Student: An isoleucine lies between a proline and an arginine along a helix of our target, a phage gp6-like head-tail connector protein, and a small helical binder is modelled against it.

Target: MSVISIQTAMQHLLAEQEDRELVQNLLDAAEESAAQYMQRRIYADQAALDAAVALVPAAISSTRIRYEQAVAAAQTIEDLDDRNGARERAAKALADSRNALAMEASGIVINKAIQAACLLILGHLFANREDVSTGITVVELPMGSRHFLQPYRTGLGV

Starting binder: MSLKEEIIKQIKEGRPMQALLLMAFGEEKYGPLSKEEAEEVLQAMKEDGFPEYVRYARVLLDQ

Predicted complex (target, then binder):
Amino acid sequence: MSVISIQTAMQHLLAEQEDRELVQNLLDAAEESAAQYMQRRIYADQAALDAAVALVPAAISSTRIRYEQAVAAAQTIEDLDDRNGARERAAKALADSRNALAMEASGIVINKAIQAACLLILGHLFANREDVSTGITVVELPMGSRHFLQPYRTGLGV
Amino acid sequence: MSLKEEIIKQIKEGRPMQALLLMAFGEEKYGPLSKEEAEEVLQAMKEDGFPEYVRYARVLLDQ
């Protein structure tokens, strides 16, 4: 699901209703690209941001507990290769969870600059949809979108 | 900058969630907090008006 309405996206692209499902998928990808660039979750309004942030403290605690339990379970494995594999999976799950929590904690309410960036990315993805379907070309994010997003990037690492 | 100093900075700048993230996961980057440092961090949370987050800080700091 997207923060930007599908109607706004369709108007931006001058897309036909037959493309609605495709446009929704590309809009979701555009918003995720913008969020990953900023390292911040994008919310529709302050109420949505506040609700999500309110859950973060408990999620931090449960994430640490879940990791500790996974490591303890891995230590009971006798086979060295299986034990190391279990530890690697636990570390990856922790890293993924830490990044998601950091992005939620540094969430941002969408504004006109972020919306403009998402729509530029969407336009780029939509224009190149034929090339992507063939698997020939991977297209980088447009430089204009980075310009709109750069001021909102957090200084904290993941 | 030490882990304690970074956490207190986040608290004083009004970012208690970033402070909690550092309490939970910052040891890898900055090294562990001492018991005395943990008490200082907890006191900073209380003094800077984030009482609703103190219970989470206690758990994360083993206080």
């Amino acid at each position: 699901m997207s923060v930007i309405s599908i109607q706004t996206a369709m108007q931006h692209l001058l897309a036909e209703q037959e493309d609605r499902e495709l446009v929704q998928n590309l809009l979701d990808a555009a918003e995720e690209s913008a969020a990953q660039y900023m390292q911040r979750r994008i919310y529709a309004d302050q109420a949505a941001l506040d609700a999500a942030v309110a859950l973060v403290p408990a999620a931090i605690s449960s994430t640490r507990i879940r990791y500790e339990q996974a490591v303890a379970a891995a230590q009971t494995i006798e086979d060295l290769d299986d034990r190391n594999g279990a530890r690697e999976r636990a570390a990856k799950a922790l890293a993924d969870s830490r990044n998601a929590l950091a992005m939620e904690a540094s969430g941002i309410v969408i504004n006109k600059a972020i919306q403009a960036a998402c729509l530029l990315i969407l336009g780029h993805l939509f224009a190149n949809r034929e090339d992507v379907s063939t698997g020939i070309t991977v297209v980088e994010l447009p430089m204009g979108s980075r310009h709109f997003l750069q001021p909102y990037r957090t200084g904290l690492g993941v | 900058m030490s882990l304690k100093e970074e956490i207190i900075k986040q608290i004083k700048e009004g970012r208690p969630m970033q402070a909690l993230l550092l309490m939970a996961f910052g040891e890898e980057k900055y090294g562990p907090l001492s018991k005395e440092e943990a008490e200082e961090v907890l006191q900073a949370m209380k003094e800077d008006g984030f009482p609703e987050y103190v219970r989470y800080a206690r758990v994360l700091l083993d206080q």

Tutor: That is the target's I60, flanked by P57 and R64. The binder's second helix lies across it, with L21 and F25 touching the isoleucine and E28 forming a salt bridge to the target's R98. All structures and effects on binding here come from computational prediction, not measurement. Every edit is to the binder.

Student: What does Q18→I do, on the second helix?

Tutor: It is expected to hurt. Glutamine donates or accepts hydrogen bonds and makes one with the target's S106. Isoleucine cannot, and the variant has no reliable placement. The starting design remains the running best.

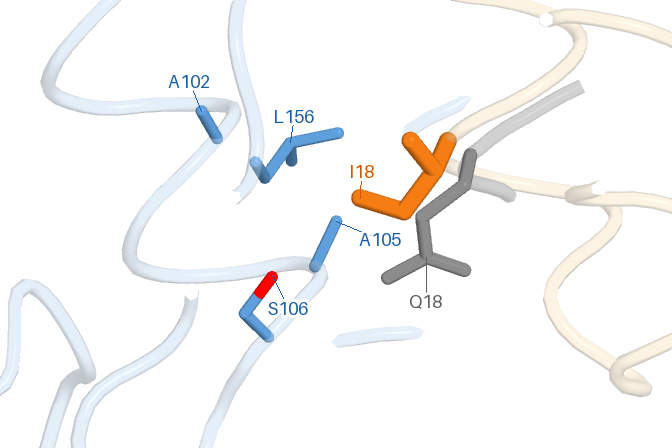
Q18→I near the target's A105 and S106, with the old side chain gray, the new one orange and target residues blue. The close-ups each come from a single predicted structure, whose polar contacts are dashed; the text follows the consensus of the predictions, so the two can differ.

Student: And L60→Y, on the fourth helix?

Tutor: The modelled interface improves. Leucine touches the target's I60 and hydrogen-bonds to R64 through its backbone. Tyrosine rests against both and adds a hydrogen bond to the target's P57 backbone, which may explain the gain. This becomes the running best.

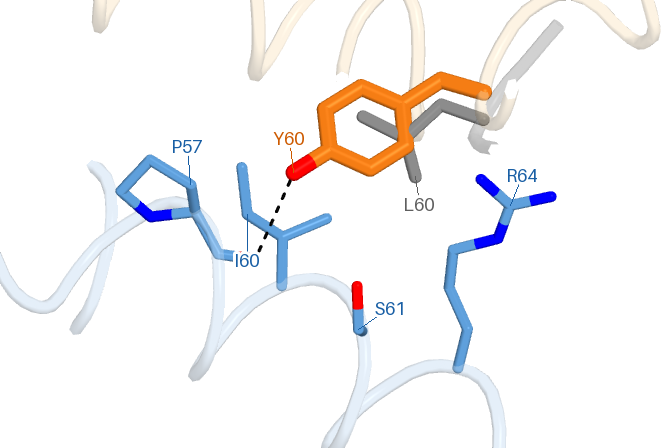
L60→Y beside the target's P57, I60 and R64.

Student: What about K29→Y with Y60→V?

Tutor: Predicted affinity drops sharply, and the binder finds no dependable position. K29, on the second helix, has no lasting contact to lose, while valine cannot make tyrosine's bond to the target's P57. Either edit could be responsible.

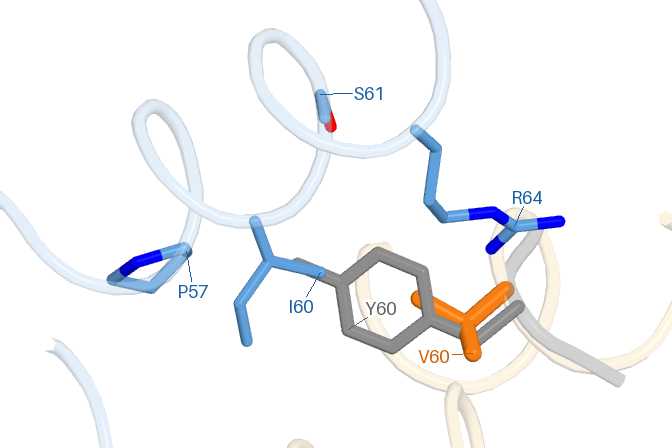
Y60→V overlaid on the earlier pose, near the target's P57, I60 and R64.

Student: Suppose we combine M17→W and Q18→M on the second helix.

Tutor: Together they are expected to enhance affinity. Tryptophan keeps methionine's contacts with the target's V53 and V56, leaves P57, and both touches A105 and hydrogen-bonds to its backbone. M18 trades the bond to the target's S106 for nonpolar contact with A105 and L156.

Elsewhere, the binder's E6, F25 and K29 now reach the target's terminal loop, although F25 leaves L94. Neither edit can take sole credit, and both enter the running best.

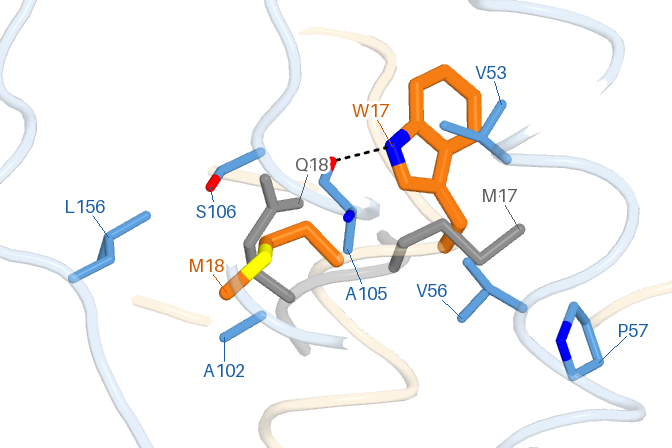
M17→W and Q18→M among the target's V53, V56, A105 and L156.

Student: How does M18→W fare?

Tutor: The modelled interface deteriorates badly, leaving the placement uncertain. Flexible methionine fits against the target's A105 and L156. With isoleucine also unfavorable earlier, this spot may prefer a slender, unbranched side chain.

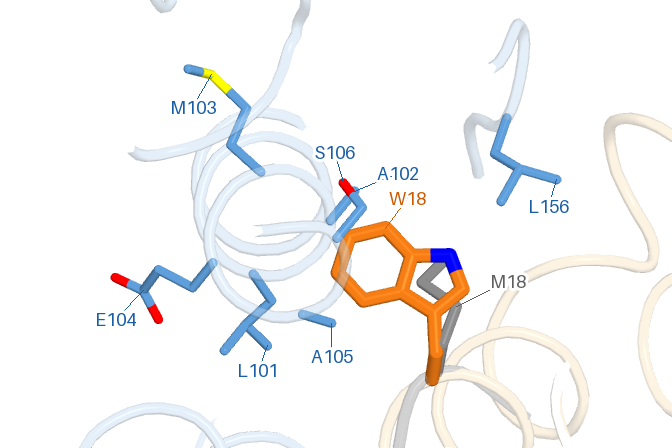
M18→W overlaid on the earlier pose, near the target's A105 and L156.

Student: What happens with A24→K?

Tutor: It is expected to hurt a great deal. This second-helix alanine only grazes the target's I60 and R64. Lysine would bring bulk and positive charge close to that arginine, perhaps why no convincing complex emerges.

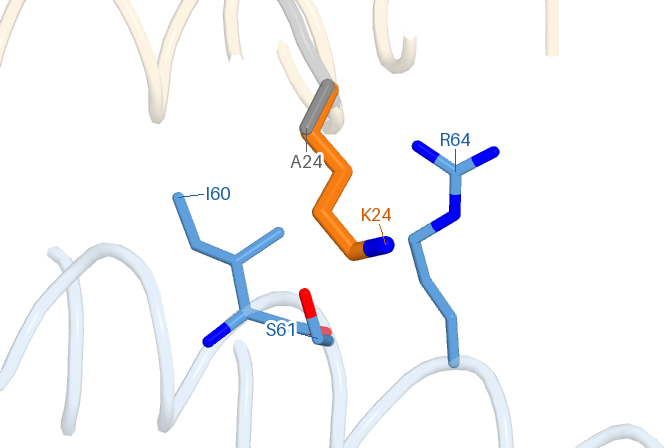
A24→K overlaid on the earlier pose, facing the target's I60 and R64.

Student: And K29→Y with Y60→V again, on the current running best?

Tutor: Again a large reduction in affinity is predicted, with no trustworthy pose. Besides Y60's bond, the pair now puts at risk K29's hydrogen bond to the target's G155 backbone and its contact with G157. The two effects remain inseparable.

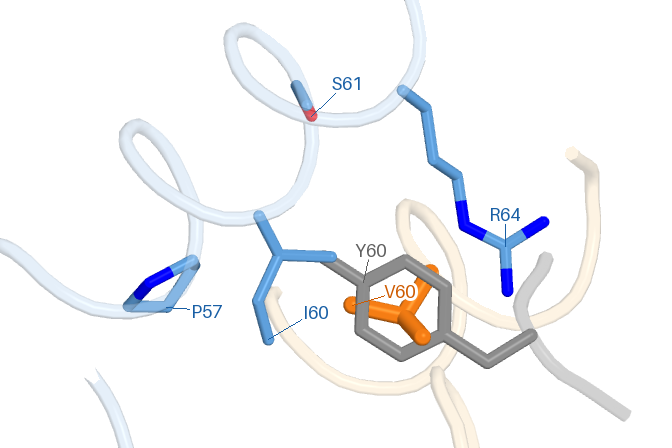
Y60→V beside the target's P57, I60 and R64.

Student: What of E6→Y, on the first helix, with L20→W, on the second?

Tutor: The modelled interface deteriorates severely. E6 touches the target's L156, and L20 its P57. With large rings in both places the binder fails to settle; crowding at either is plausible.

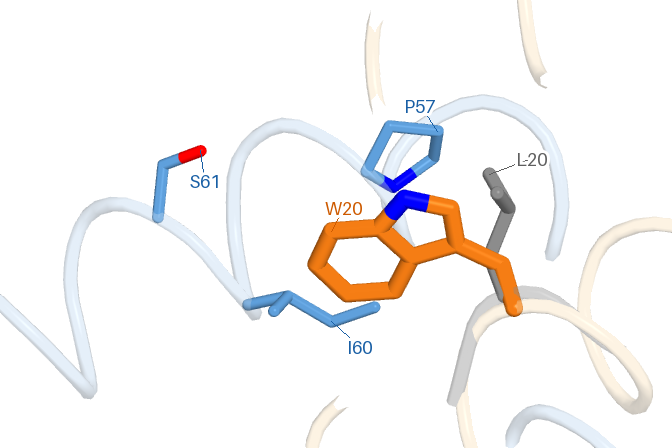
L20→W overlaid on the earlier pose, near the target's P57 and I60.

Student: How about A24→L with Y60→F?

Tutor: That pair is expected to hurt greatly, and its placement is doubtful. Leucine adds bulk where alanine just brushes the target's I60 and R64, while phenylalanine lacks the hydroxyl for bonding to the target's P57. I cannot apportion the loss.

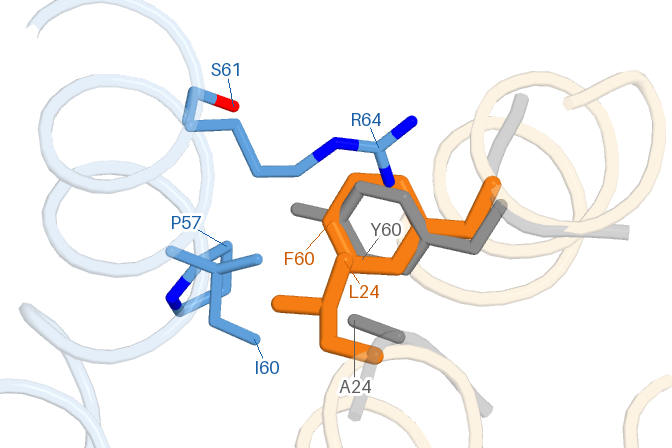
Y60→F and A24→L overlaid on the earlier pose, by the target's P57, I60 and R64.

Student: What does F25→Q do?

Tutor: It is expected to reduce affinity steeply. The phenylalanine ring nestles among the target's I60, T63, R64, R98 and V158. Polar glutamine probably cannot replace that broad nonpolar surface, and no clear binding arrangement remains.

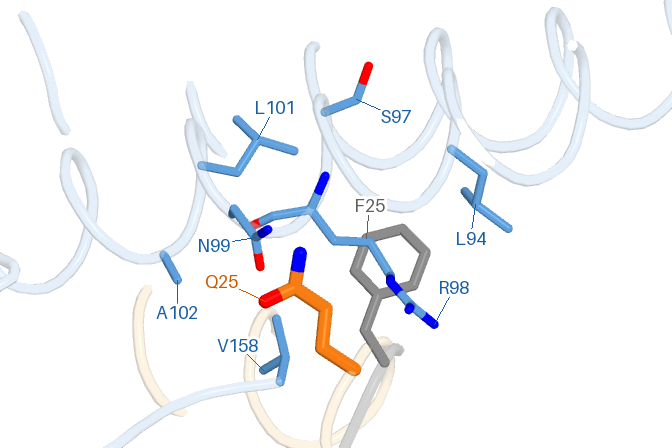
F25→Q overlaid on the earlier pose, near the target's R98, L101 and V158.

Student: And F25→K?

Tutor: Here too the modelled interface deteriorates drastically, without a reliable pose. Lysine has a greasy stem, but it removes the ring and would put a positive charge near the target's arginines.

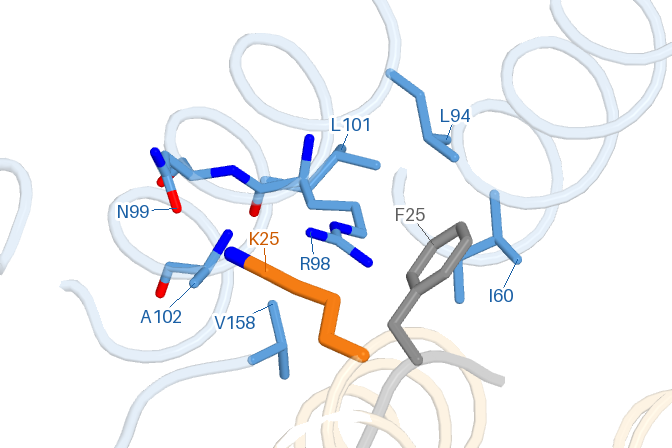
F25→K overlaid on the earlier pose, near the target's I60, R98 and V158.

Student: What about L20→Y?

Tutor: Predicted affinity falls. Tyrosine keeps leucine's contact with the target's P57 and adds I60, but the binder's Y60 loses its hydrogen bond to P57. The larger ring may disturb its neighbor, so extra contact need not be a gain.

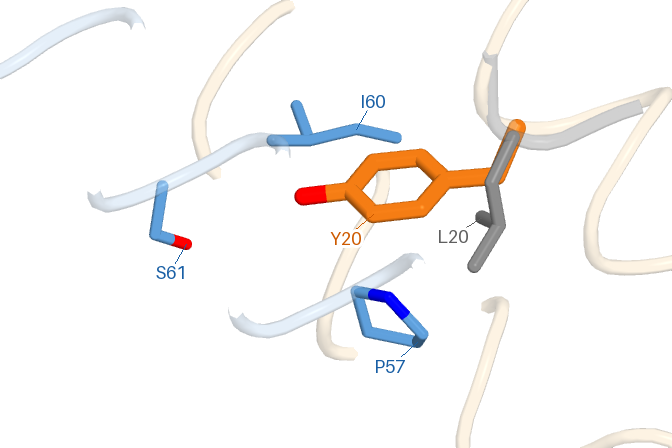
L20→Y beside the target's P57 and I60.

Student: And G26→N, on the second helix?

Tutor: It is expected to hurt. Glycine skims the target's V158, whereas asparagine makes no lasting contact. The binder's L21 and F25 lose V158 too, and E28 loses its salt bridge, despite new contacts from M18 and A24. Glycine may leave room for the target's tail.

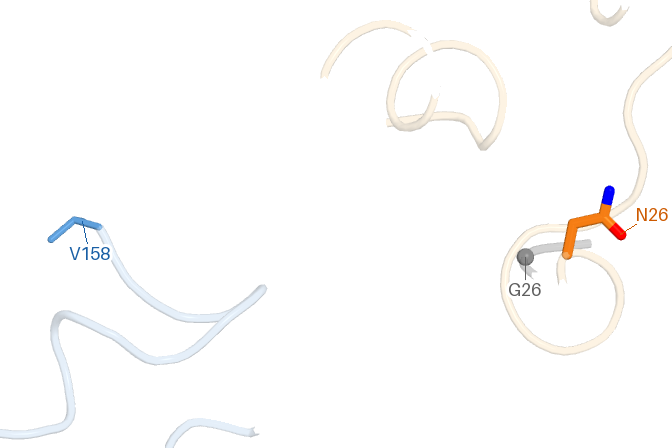
G26→N near the target's V158.

Student: What follows from A24→Q with F25→A?

Tutor: A large loss of affinity is expected, and the binder's position is unresolved. Alanine removes the ring from the target's I60 and R98, while glutamine enlarges the small residue facing I60 and R64. Both positions have fared poorly when edited alone.

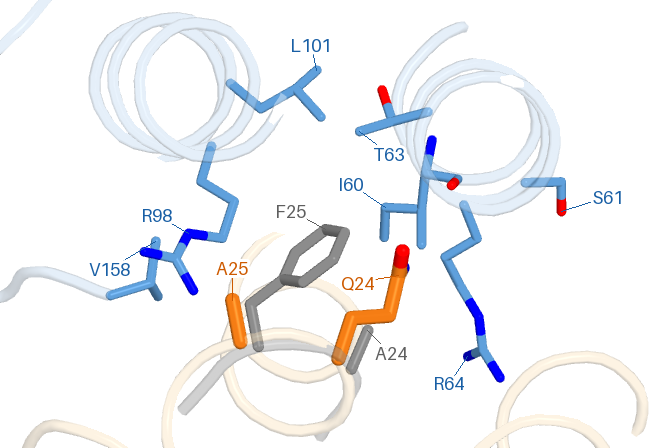
F25→A and A24→Q overlaid on the earlier pose, near the target's I60, R64 and R98.

Student: How does L21→N turn out?

Tutor: The modelled interface deteriorates greatly. Leucine sits amid the target's I60, L101, A102 and V158, all nonpolar. An amide there would probably lack hydrogen-bond partners, and the variant has no credible placement.

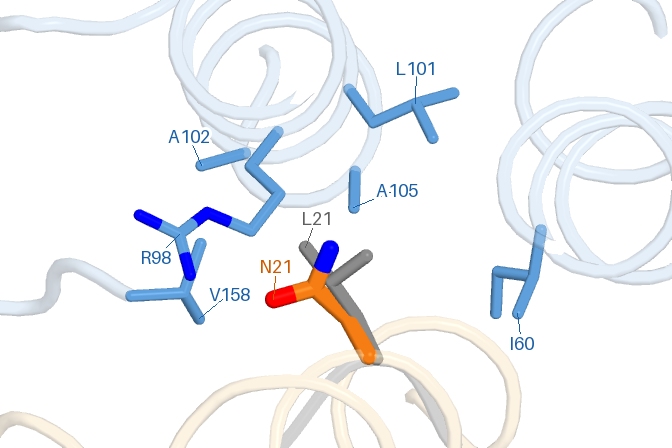
L21→N overlaid on the earlier pose, among the target's I60, L101, A102 and V158.

Student: What about Y60→E?

Tutor: It is expected to enhance affinity substantially. Glutamate gives up tyrosine's contacts with the target's P57 and I60 and forms a salt bridge with R64. The binder's L20 now touches I60, Q63 meets R64, and F25 leaves R64 while gaining a backbone hydrogen bond to R98. Pairing the charge seems worth more than a ring here. This is the new running best.

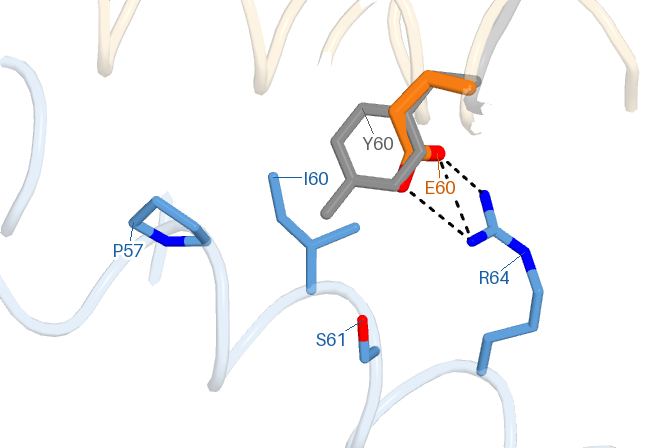
Y60→E beside the target's P57, I60 and R64.

Student: And E28→V with K29→G?

Tutor: Together they are expected to hurt severely. Valine hardly reaches the target's R98, so the salt bridge disappears. Glycine loses lysine's hold on the target's G155 and G157, and the binder's F25 slips off V158. Either lost polar link could matter.

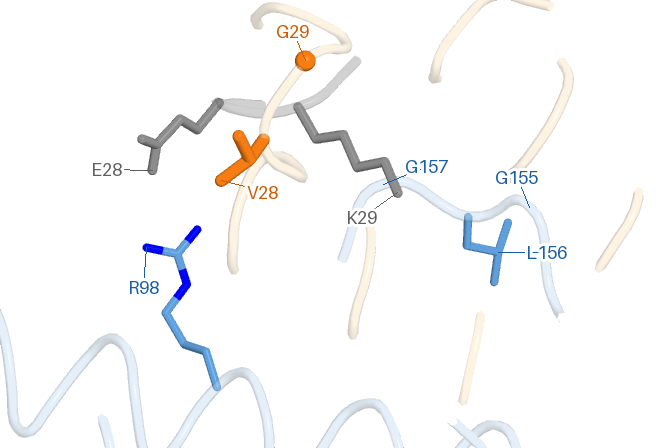
K29→G and E28→V near the target's R98, G155 and G157.

Student: What do W17→E and F25→E do?

Tutor: The modelled interface deteriorates sharply, and the binder shifts. E17 touches the target's V53, V56 and P57 but loses A105, while E25 retains only R98. The binder's L21, A24 and K29 also lose contacts, though M18 gains one. Charges probably suit these largely nonpolar patches poorly, but the edits are not separated.

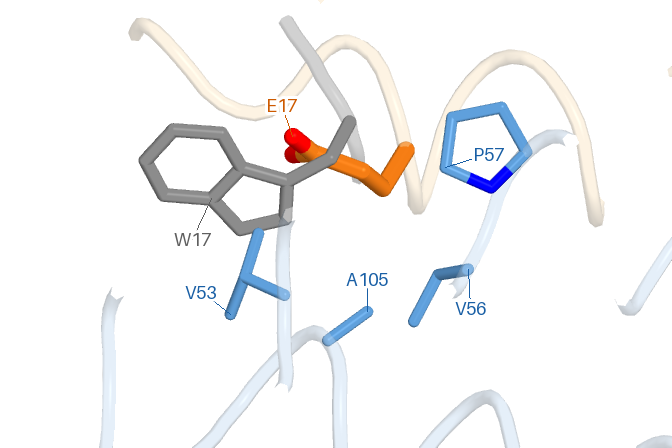
W17→E near the target's V53, V56, P57 and A105.

Student: And Q63→E, at the binder's tip?

Tutor: It is expected to reduce affinity. Glutamine rests against the target's R64, but glutamate makes no stable contact, and the binder's F25 loses its backbone bond to R98. The contacts do not explain why an acid fails to engage that arginine.

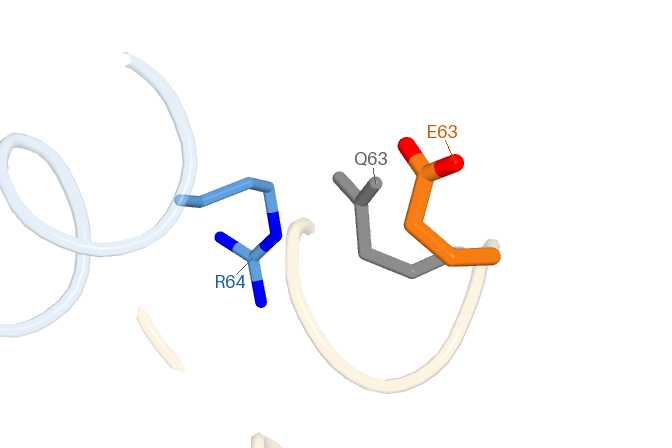
Q63→E near the target's R64.

Student: Which design comes out best overall?

Tutor: The one carrying M17→W, Q18→M and L60→E, the last reached by way of tyrosine. Its modelled interface is confidently placed and far better than the starting one.

Final binder: MSLKEEIIKQIKEGRPWMALLLMAFGEEKYGPLSKEEAEEVLQAMKEDGFPEYVRYARVELDQ

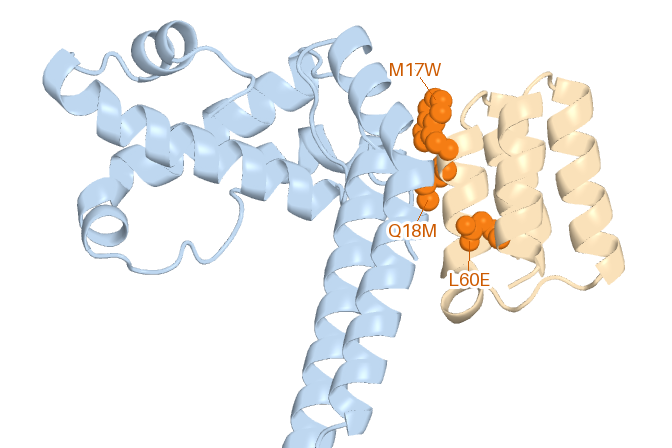
The final complex, with the target pale blue, the binder pale orange and side chains that differ from the start as orange spheres.

Student: So what does this target want from a binder?

Tutor: The predictions favor a nonpolar center: the binder's L21 and F25 against the target's I60 and V158, with L101 and R98 alongside. Next to that, they favor W17 with flexible M18, supported as a pair, covering the target's V53, V56, A105 and L156.

At the edges they favor charge, above all the binder's E60 opposite the target's R64. E28 opposite R98 and K29 reaching the target's G155 backbone also look worth keeping, though the evidence for them is joint.

They disfavor polar replacements at binder positions 21 and 25, branched or bulky residues at 18, large rings at 20, and longer side chains at A24 and G26. Nor is every acid near an arginine useful: at binder position 63, the predictions prefer glutamine.